# An antibody against the molybdopterin synthase sulfur carrier subunit

A glycine, with no side chain to grasp, ends the chain of this target, the molybdopterin synthase sulfur carrier subunit from Planctomycetota. The binder is an antibody Fv that surrounds this tail and reaches the neighbouring strands and helices. All structures and outcomes here come from computation, not from experiment.

Target: MKTAVKLFALARQLAGQDEIQVDLPPGATVAQLRSAVSEQYPALAELASRSLFAVDANYATDQTPVPPSAVLACIPPVSGG

Starting design: VH: QVQLQQPGAELVKPGASVKLSCKASGYTFTEYFMNWVKQRPGQGLEWIGNIEPELSLPNYNERFKSKATLTVDTSSSTAYMQLSSLTSDDSAVYYCARVDDDLLAMDYWGQGTLVTVSA VL: EIVMTQAAPSVPVTPGESVSISCRSSKSLLLLKGYDLLYWFLQRPGQSPQLLIYRASNRASGVPDRFSGSGSGTAFTLRISRVEAEDVGVYYCLQESQGQLTFGAGTKLELK

The two are predicted to dock like this:
Amino acid sequence: MKTAVKLFALARQLAGQDEIQVDLPPGATVAQLRSAVSEQYPALAELASRSLFAVDANYATDQTPVPPSAVLACIPPVSGG
Amino acid sequence: QVQLQQPGAELVKPGASVKLSCKASGYTFTEYFMNWVKQRPGQGLEWIGNIEPELSLPNYNERFKSKATLTVDTSSSTAYMQLSSLTSDDSAVYYCARVDDDLLAMDYWGQGTLVTVSA
Amino acid sequence: EIVMTQAAPSVPVTPGESVSISCRSSKSLLLLKGYDLLYWFLQRPGQSPQLLIYRASNRASGVPDRFSGSGSGTAFTLRISRVEAEDVGVYYCLQESQGQLTFGAGTKLELK
């Protein structure tokens, strides 16, 4: 299942695009989302391990479930410098 | 050209709230994080938090989670910070600063709003 | 969590001299190779802070080349060659780690 992830800051620069599409199984958690981003977009692999993810406009933990049709974002730690 | 316009001063009473504005122009407001920074008179800079304006997604310094609330109004390209339960310790200059996406740095700062908490 | 230390609260200088201002962090600020999340700002009297150096060693637009940044990991230096009167003010380092930002306490550059 293709799931859209909005990219910000250094993640957008490294990927060269504002949004990516990842294959994610039904019932996945943010931990699985982080892994899918790293595996399917190697340019983001190192950064994804150090980034926060947001689910429906709330910062999430790795245990947070990803609902169907959720609005997902990858927020790297370079948001304020 | 990029500008961040802040009111020069706010005089408020202890226990009240104040909502500070930061109006952006000269760039696409929703594409850049907005930061807020506190500076008490004669003191250094303290980071309060930032907000990602497309998602209205705030991130706070733990010290300010119960004091500050960050919001945006994208239709007016304006970031807001509400400070609640004001005390004399909140008397300070408050800056907004946007992050340039290429530099990954706060490259443009507002002129600051001086908040004075006085009975 | 991360402690940022600017050991000198003030540095007196004569115009034309060179000066170095140091900043240390309690943890490494290196995110990726070539990306130390360390920044330098100057606040002149009565003004907003101005970005001087981003990501440890890159000068911001319009900043004279007498300003340079160096260092990596936990120790960083801002060097100002041939100091001018307009360089008077407070210099702050800033770190970003895990979405959290911390300023150093500042180093005041004063003409003697």

Binder residues carry H: or L: for the heavy or light chain, and target residues have no prefix. Numbering is sequential along each chain. Each step is compared with the running best, initially the starting design.

## The tail and the heavy-chain margins

Does the H:A105T variant lose affinity for the target? Yes, it is predicted to. H:Ala105 in CDR-H3 grazes the terminal Gly81, whereas threonine makes no lasting contact. Gly81 also loses its backbone hydrogen bond with H:Met106 and its contact with L:Tyr39, and H:Leu57 leaves Ile75. The branched side chain may unsettle the loop that holds the tail.

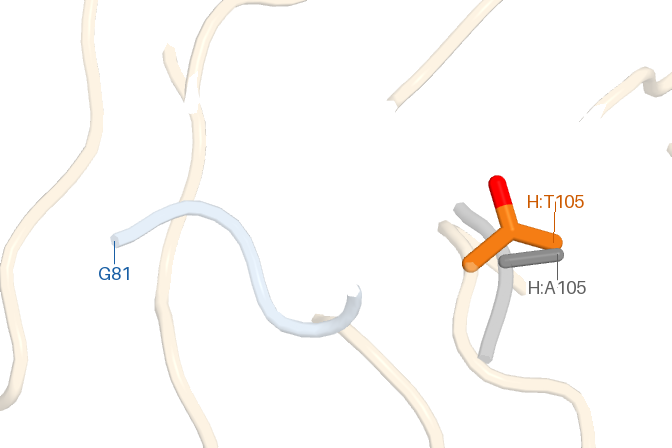
H:A105T beside Gly81, with the old side chain gray, the new one orange and the target's residues blue. Dashes in these pictures mark polar contacts in a single prediction; only those that persist from model to model count as bonds in the text.

Is the interaction likely to be reinforced by H:P58T? No, it is likely undermined. Proline and threonine both only brush Tyr59, so contacts do not explain the loss. Proline's rigid backbone may help shape CDR-H2.

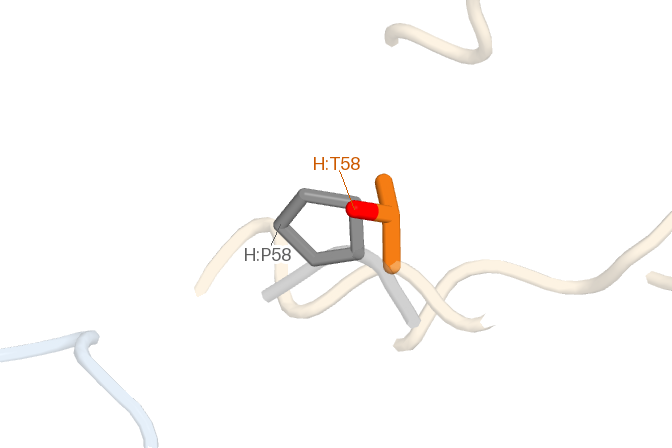
H:P58T, with no target residue near enough to draw.

Would H:Y32S strengthen how the binder grips the target? Yes, the predicted grip is stronger, and this variant becomes the running best. Neither residue at this CDR-H1 position holds a steady contact. H:Phe33 even lets go of Phe8 and Ile75, and H:Leu57 of Ala54, so the contacts leave the gain unexplained.

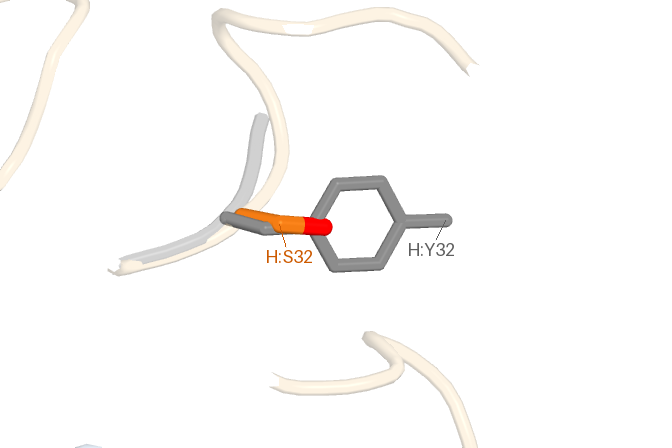
H:Y32S, with no target residue within drawing range.

L:Y39R: keep or toss, binding-wise? Toss, as modelled binding worsens. Arginine lies against Gly81 just as tyrosine does, and L:Leu101 gains contact there too. A flexible, charged side chain may make a poorer wall around the tail than a flat ring.

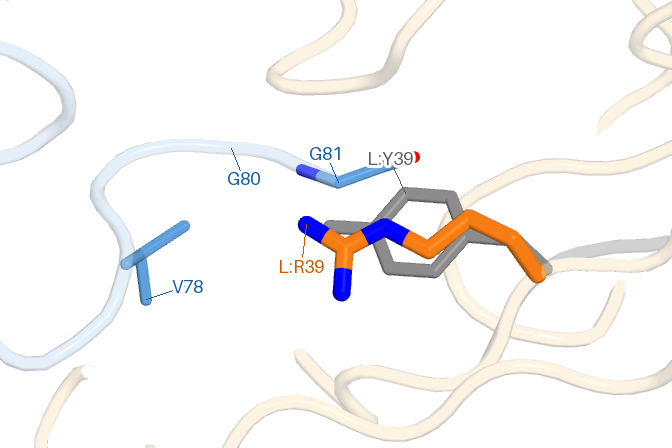
L:Y39R with Val78, Gly80 and Gly81.

## The Phe8 face and the Arg50 edge

What is the best estimate for H:L55Y: stronger, weaker or preserved binding? Weaker, by this estimate. H:Leu55 rests on Lys6 and Phe8, and tyrosine extends that reach to Ala57, Val71 and Ala73. Elsewhere, L:Tyr39 and L:Gly99 gain hydrogen bonds to the target backbone, while L:Leu31 loses Pro77. The wider footprint does not pay, perhaps because the ring and its hydroxyl fit this largely nonpolar patch less comfortably.

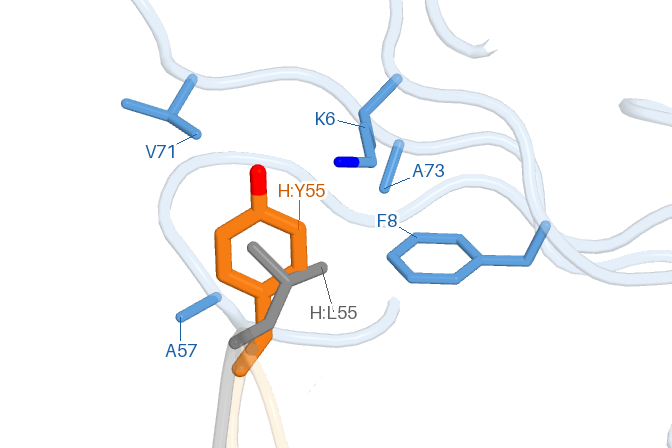
H:L55Y among Lys6, Phe8, Ala57, Val71 and Ala73.

Does the L:L31Y variant lose affinity? No, predicted affinity is preserved, and the running best keeps leucine. Both residues touch Arg50, Pro77 and Val78 and make a backbone hydrogen bond with Arg50. Tyrosine adds Leu10, and H:Leu57 picks up Ala57. This spot seems to have room for a ring without rewarding it.

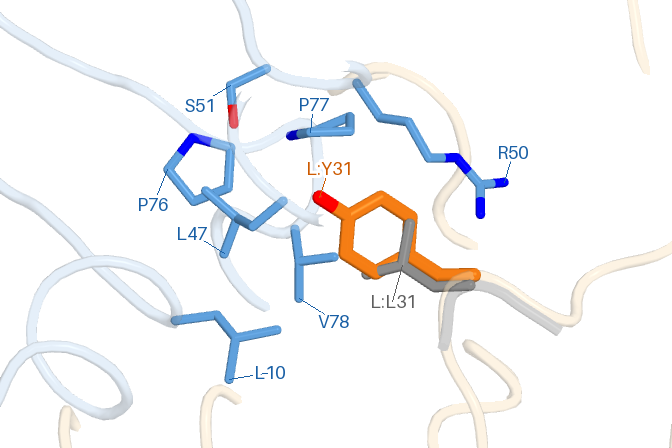
L:L31Y near Leu10, Arg50, Pro77 and Val78.

Is the interaction likely to be reinforced by H:L57F? No, it is likely undermined badly. H:Leu57 sits against Tyr59 and Ile75, and phenylalanine adds Ala54, Ala57 and Asn58. The contacts alone do not account for so large a loss, but a broad, rigid ring may be the wrong shape for this surface.

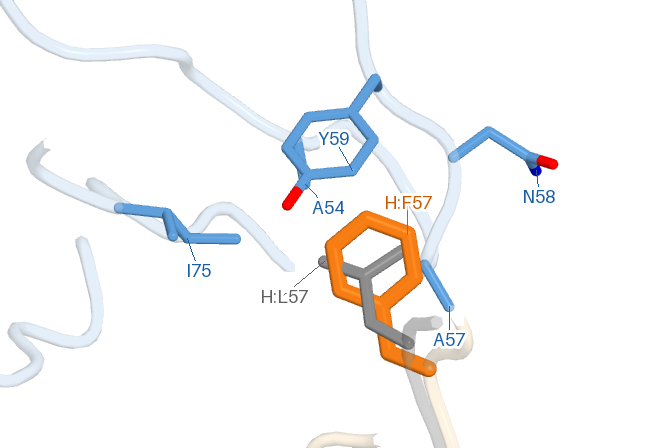
H:L57F with Ala54, Ala57, Asn58, Tyr59 and Ile75.

Would H:L57S + H:L104A strengthen the grip? No, the computed grip is far weaker. The complex cannot be placed reliably, so its new contacts are unknown. In the running best, H:Leu57 covers Tyr59 and Ile75, while H:Leu104 meets Ala9, Leu10, Gln13 and Val78 and bonds to Gly81 through the backbone. Shrinking both probably removes too much hydrophobic surface, though neither mutation can be blamed alone.

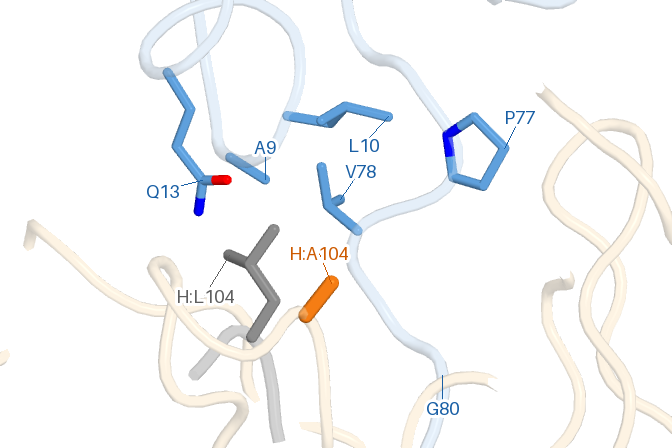
H:L104A near Ala9, Leu10, Gln13 and Val78.

L:L30F: keep or toss? Either, since predicted binding is unaffected, and leucine stays. Both side chains merely skim Arg50, so the ring apparently finds nothing more to cover.

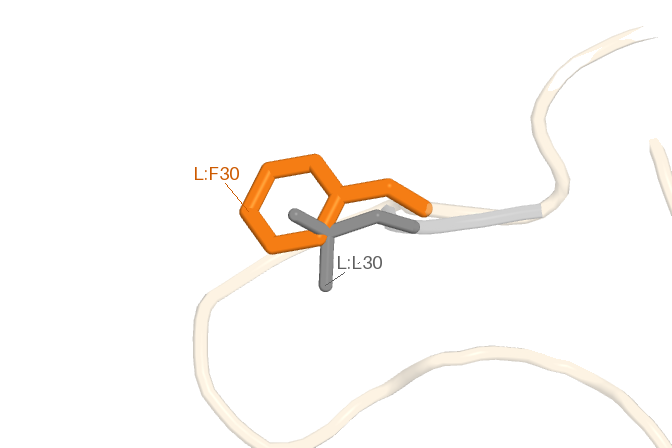
L:L30F, with no target residue close enough to show.

Does H:E52G strengthen, weaken or preserve binding? It weakens it greatly, by this estimate. H:Glu52 lies against Phe8, and glycine loses that contact. H:Glu54 now touches Phe8 but evidently does not compensate. The loss may reflect both the missing side chain and a more flexible CDR-H2.

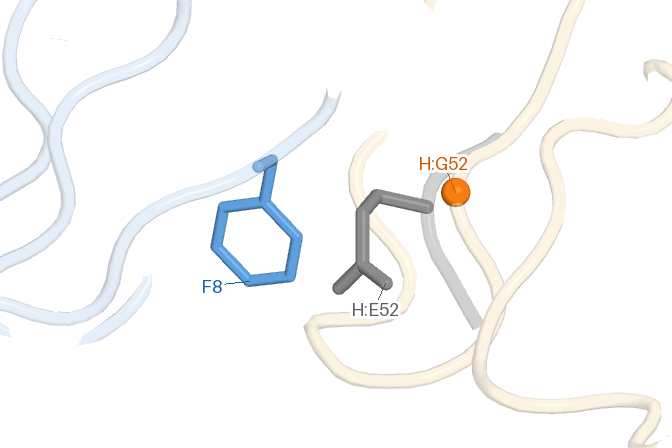
H:E52G next to Phe8.

## The light chain along Pro77, the tail and the helices

Does the L:G99F variant lose affinity? No, it is predicted to gain affinity, and it becomes the running best. L:Gly99 in CDR-L3 hardly reaches Pro77, whereas phenylalanine settles against Ser51, Leu52, Pro76 and Pro77. H:Leu57 also gains Ala57. Aromatic rings pair well with prolines, and this one probably covers surface that glycine leaves bare.

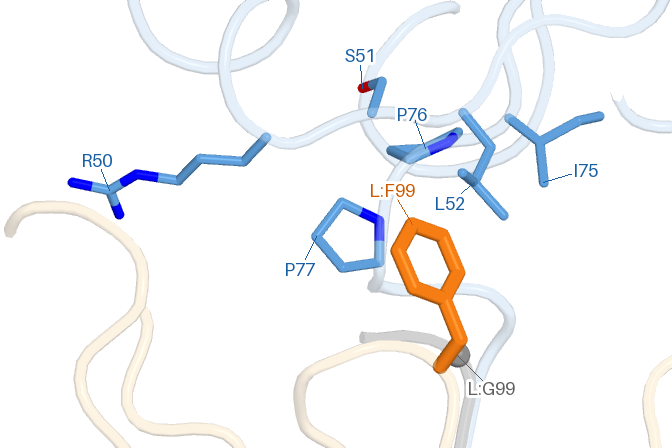
L:G99F with Ser51, Leu52, Pro76 and Pro77.

Is the interaction likely to be reinforced by L:L37A + L:E96D? Yes, it is likely reinforced, and both mutations join the running best. Alanine keeps only a faint version of L:Leu37's contact with Val78. Aspartate retains glutamate's hydrogen bonds to the backbone of Ser79, Gly80 and Gly81, gives up the additional bond to Ser79, and shifts its packing from Ser79 to Gly81. Smaller side chains may give the tail more room, but this step cannot divide the credit.

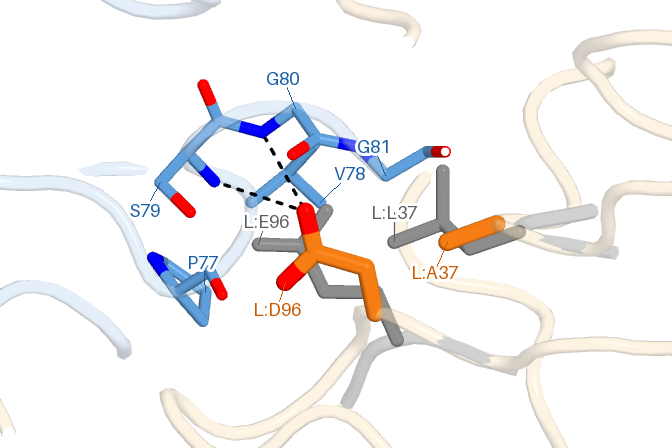
L:L37A + L:E96D along the stretch from Pro77 to Gly81.

Would L:Y35A + L:D96N strengthen the grip? No, the modelled grip weakens. Alanine loses L:Tyr35's hold on Leu10 and Val78. Asparagine still touches Val78 and Gly81 but makes none of aspartate's hydrogen bonds, consistent with a neutral amide being a poorer partner for backbone NH groups. The heavy chain gains some tail contacts, while H:Leu104 loses Gln13. Either mutation, or both, could be responsible.

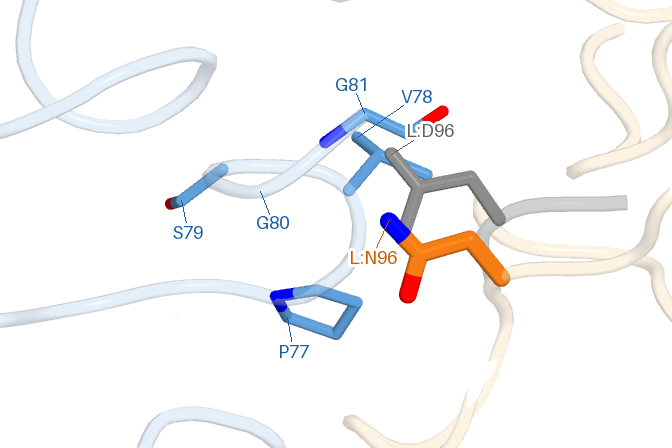
L:D96N beside Val78, Ser79, Gly80 and Gly81.

L:L32M: keep or toss? Either, as computed binding hardly moves, and the running best is unchanged. Methionine trades leucine's contact with Glu46 for Leu14 and Leu47, and H:Val99 gains Gly81. Meanwhile L:Leu31 loses Val78, and L:Asp96 its bond to Ser79. The gains and losses may cancel.

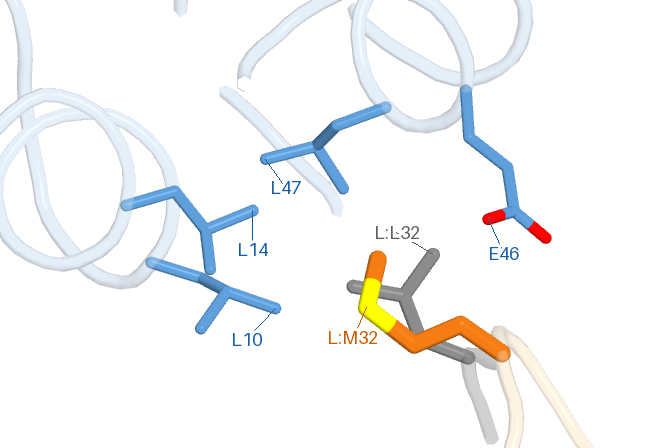
L:L32M near Leu14, Glu46 and Leu47.

Does L:D96E strengthen, weaken or preserve binding? It preserves it, by this estimate, so aspartate stays. The restored glutamate makes the same bonds to the tail's backbone and recovers the additional one to Ser79. Since either acid serves with L:Ala37 present, the earlier gain from L:L37A + L:E96D probably comes mainly from L:L37A.

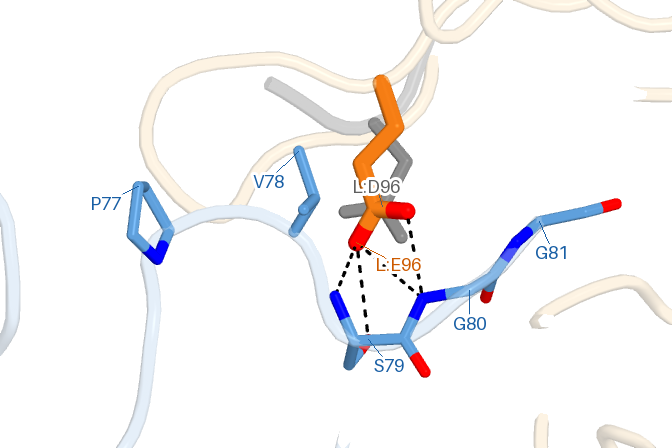
L:D96E along Val78, Ser79, Gly80 and Gly81.

## The whole interface

The overall best design carries H:Y32S + L:L37A + L:E96D + L:G99F. It is predicted to bind far better than the start, with a confidently modelled interface.

Final design: VH: QVQLQQPGAELVKPGASVKLSCKASGYTFTESFMNWVKQRPGQGLEWIGNIEPELSLPNYNERFKSKATLTVDTSSSTAYMQLSSLTSDDSAVYYCARVDDDLLAMDYWGQGTLVTVSA VL: EIVMTQAAPSVPVTPGESVSISCRSSKSLLLLKGYDALYWFLQRPGQSPQLLIYRASNRASGVPDRFSGSGSGTAFTLRISRVEAEDVGVYYCLQDSQFQLTFGAGTKLELK

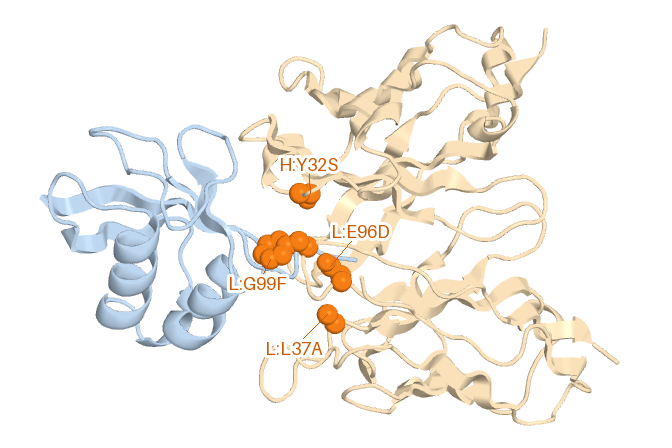
The final complex, with the target pale blue, the binder pale orange and the side chains that differ from the start as orange spheres.

The predictions favor holding the tail by its backbone. An acid at L:96, either aspartate or glutamate, bonds to Ser79, Gly80 and Gly81, while the backbones of H:Leu104 and H:Met106 and the side chain of L:Tyr39 secure Gly81. Nearby, they favor alanine at L:37 and H:105.

Around the tail, they favor phenylalanine at L:99 against Pro76 and Pro77, leucines at H:55 and H:57, and H:Glu52 against Phe8. Serine at H:32 and proline at H:58 appear to help indirectly. H:Leu104 and L:Tyr35 cover Leu10, though neither is tested alone, and the salt bridges from H:Glu54 to Lys6 and H:Asp101 to Arg12 are retained but untested. Positions L:30 to L:32 tolerate the substitutions tried.

The predictions argue against aromatic rings at H:55 and H:57, glycine at H:52, threonine at H:58 or H:105, and arginine at L:39. They also disfavor shrinking H:Leu57 and H:Leu104 together, or removing the L:35 ring along with the L:96 charge. Extra bulk is favored where it covers the bare proline patch, but a wider footprint alone does not predict tighter binding.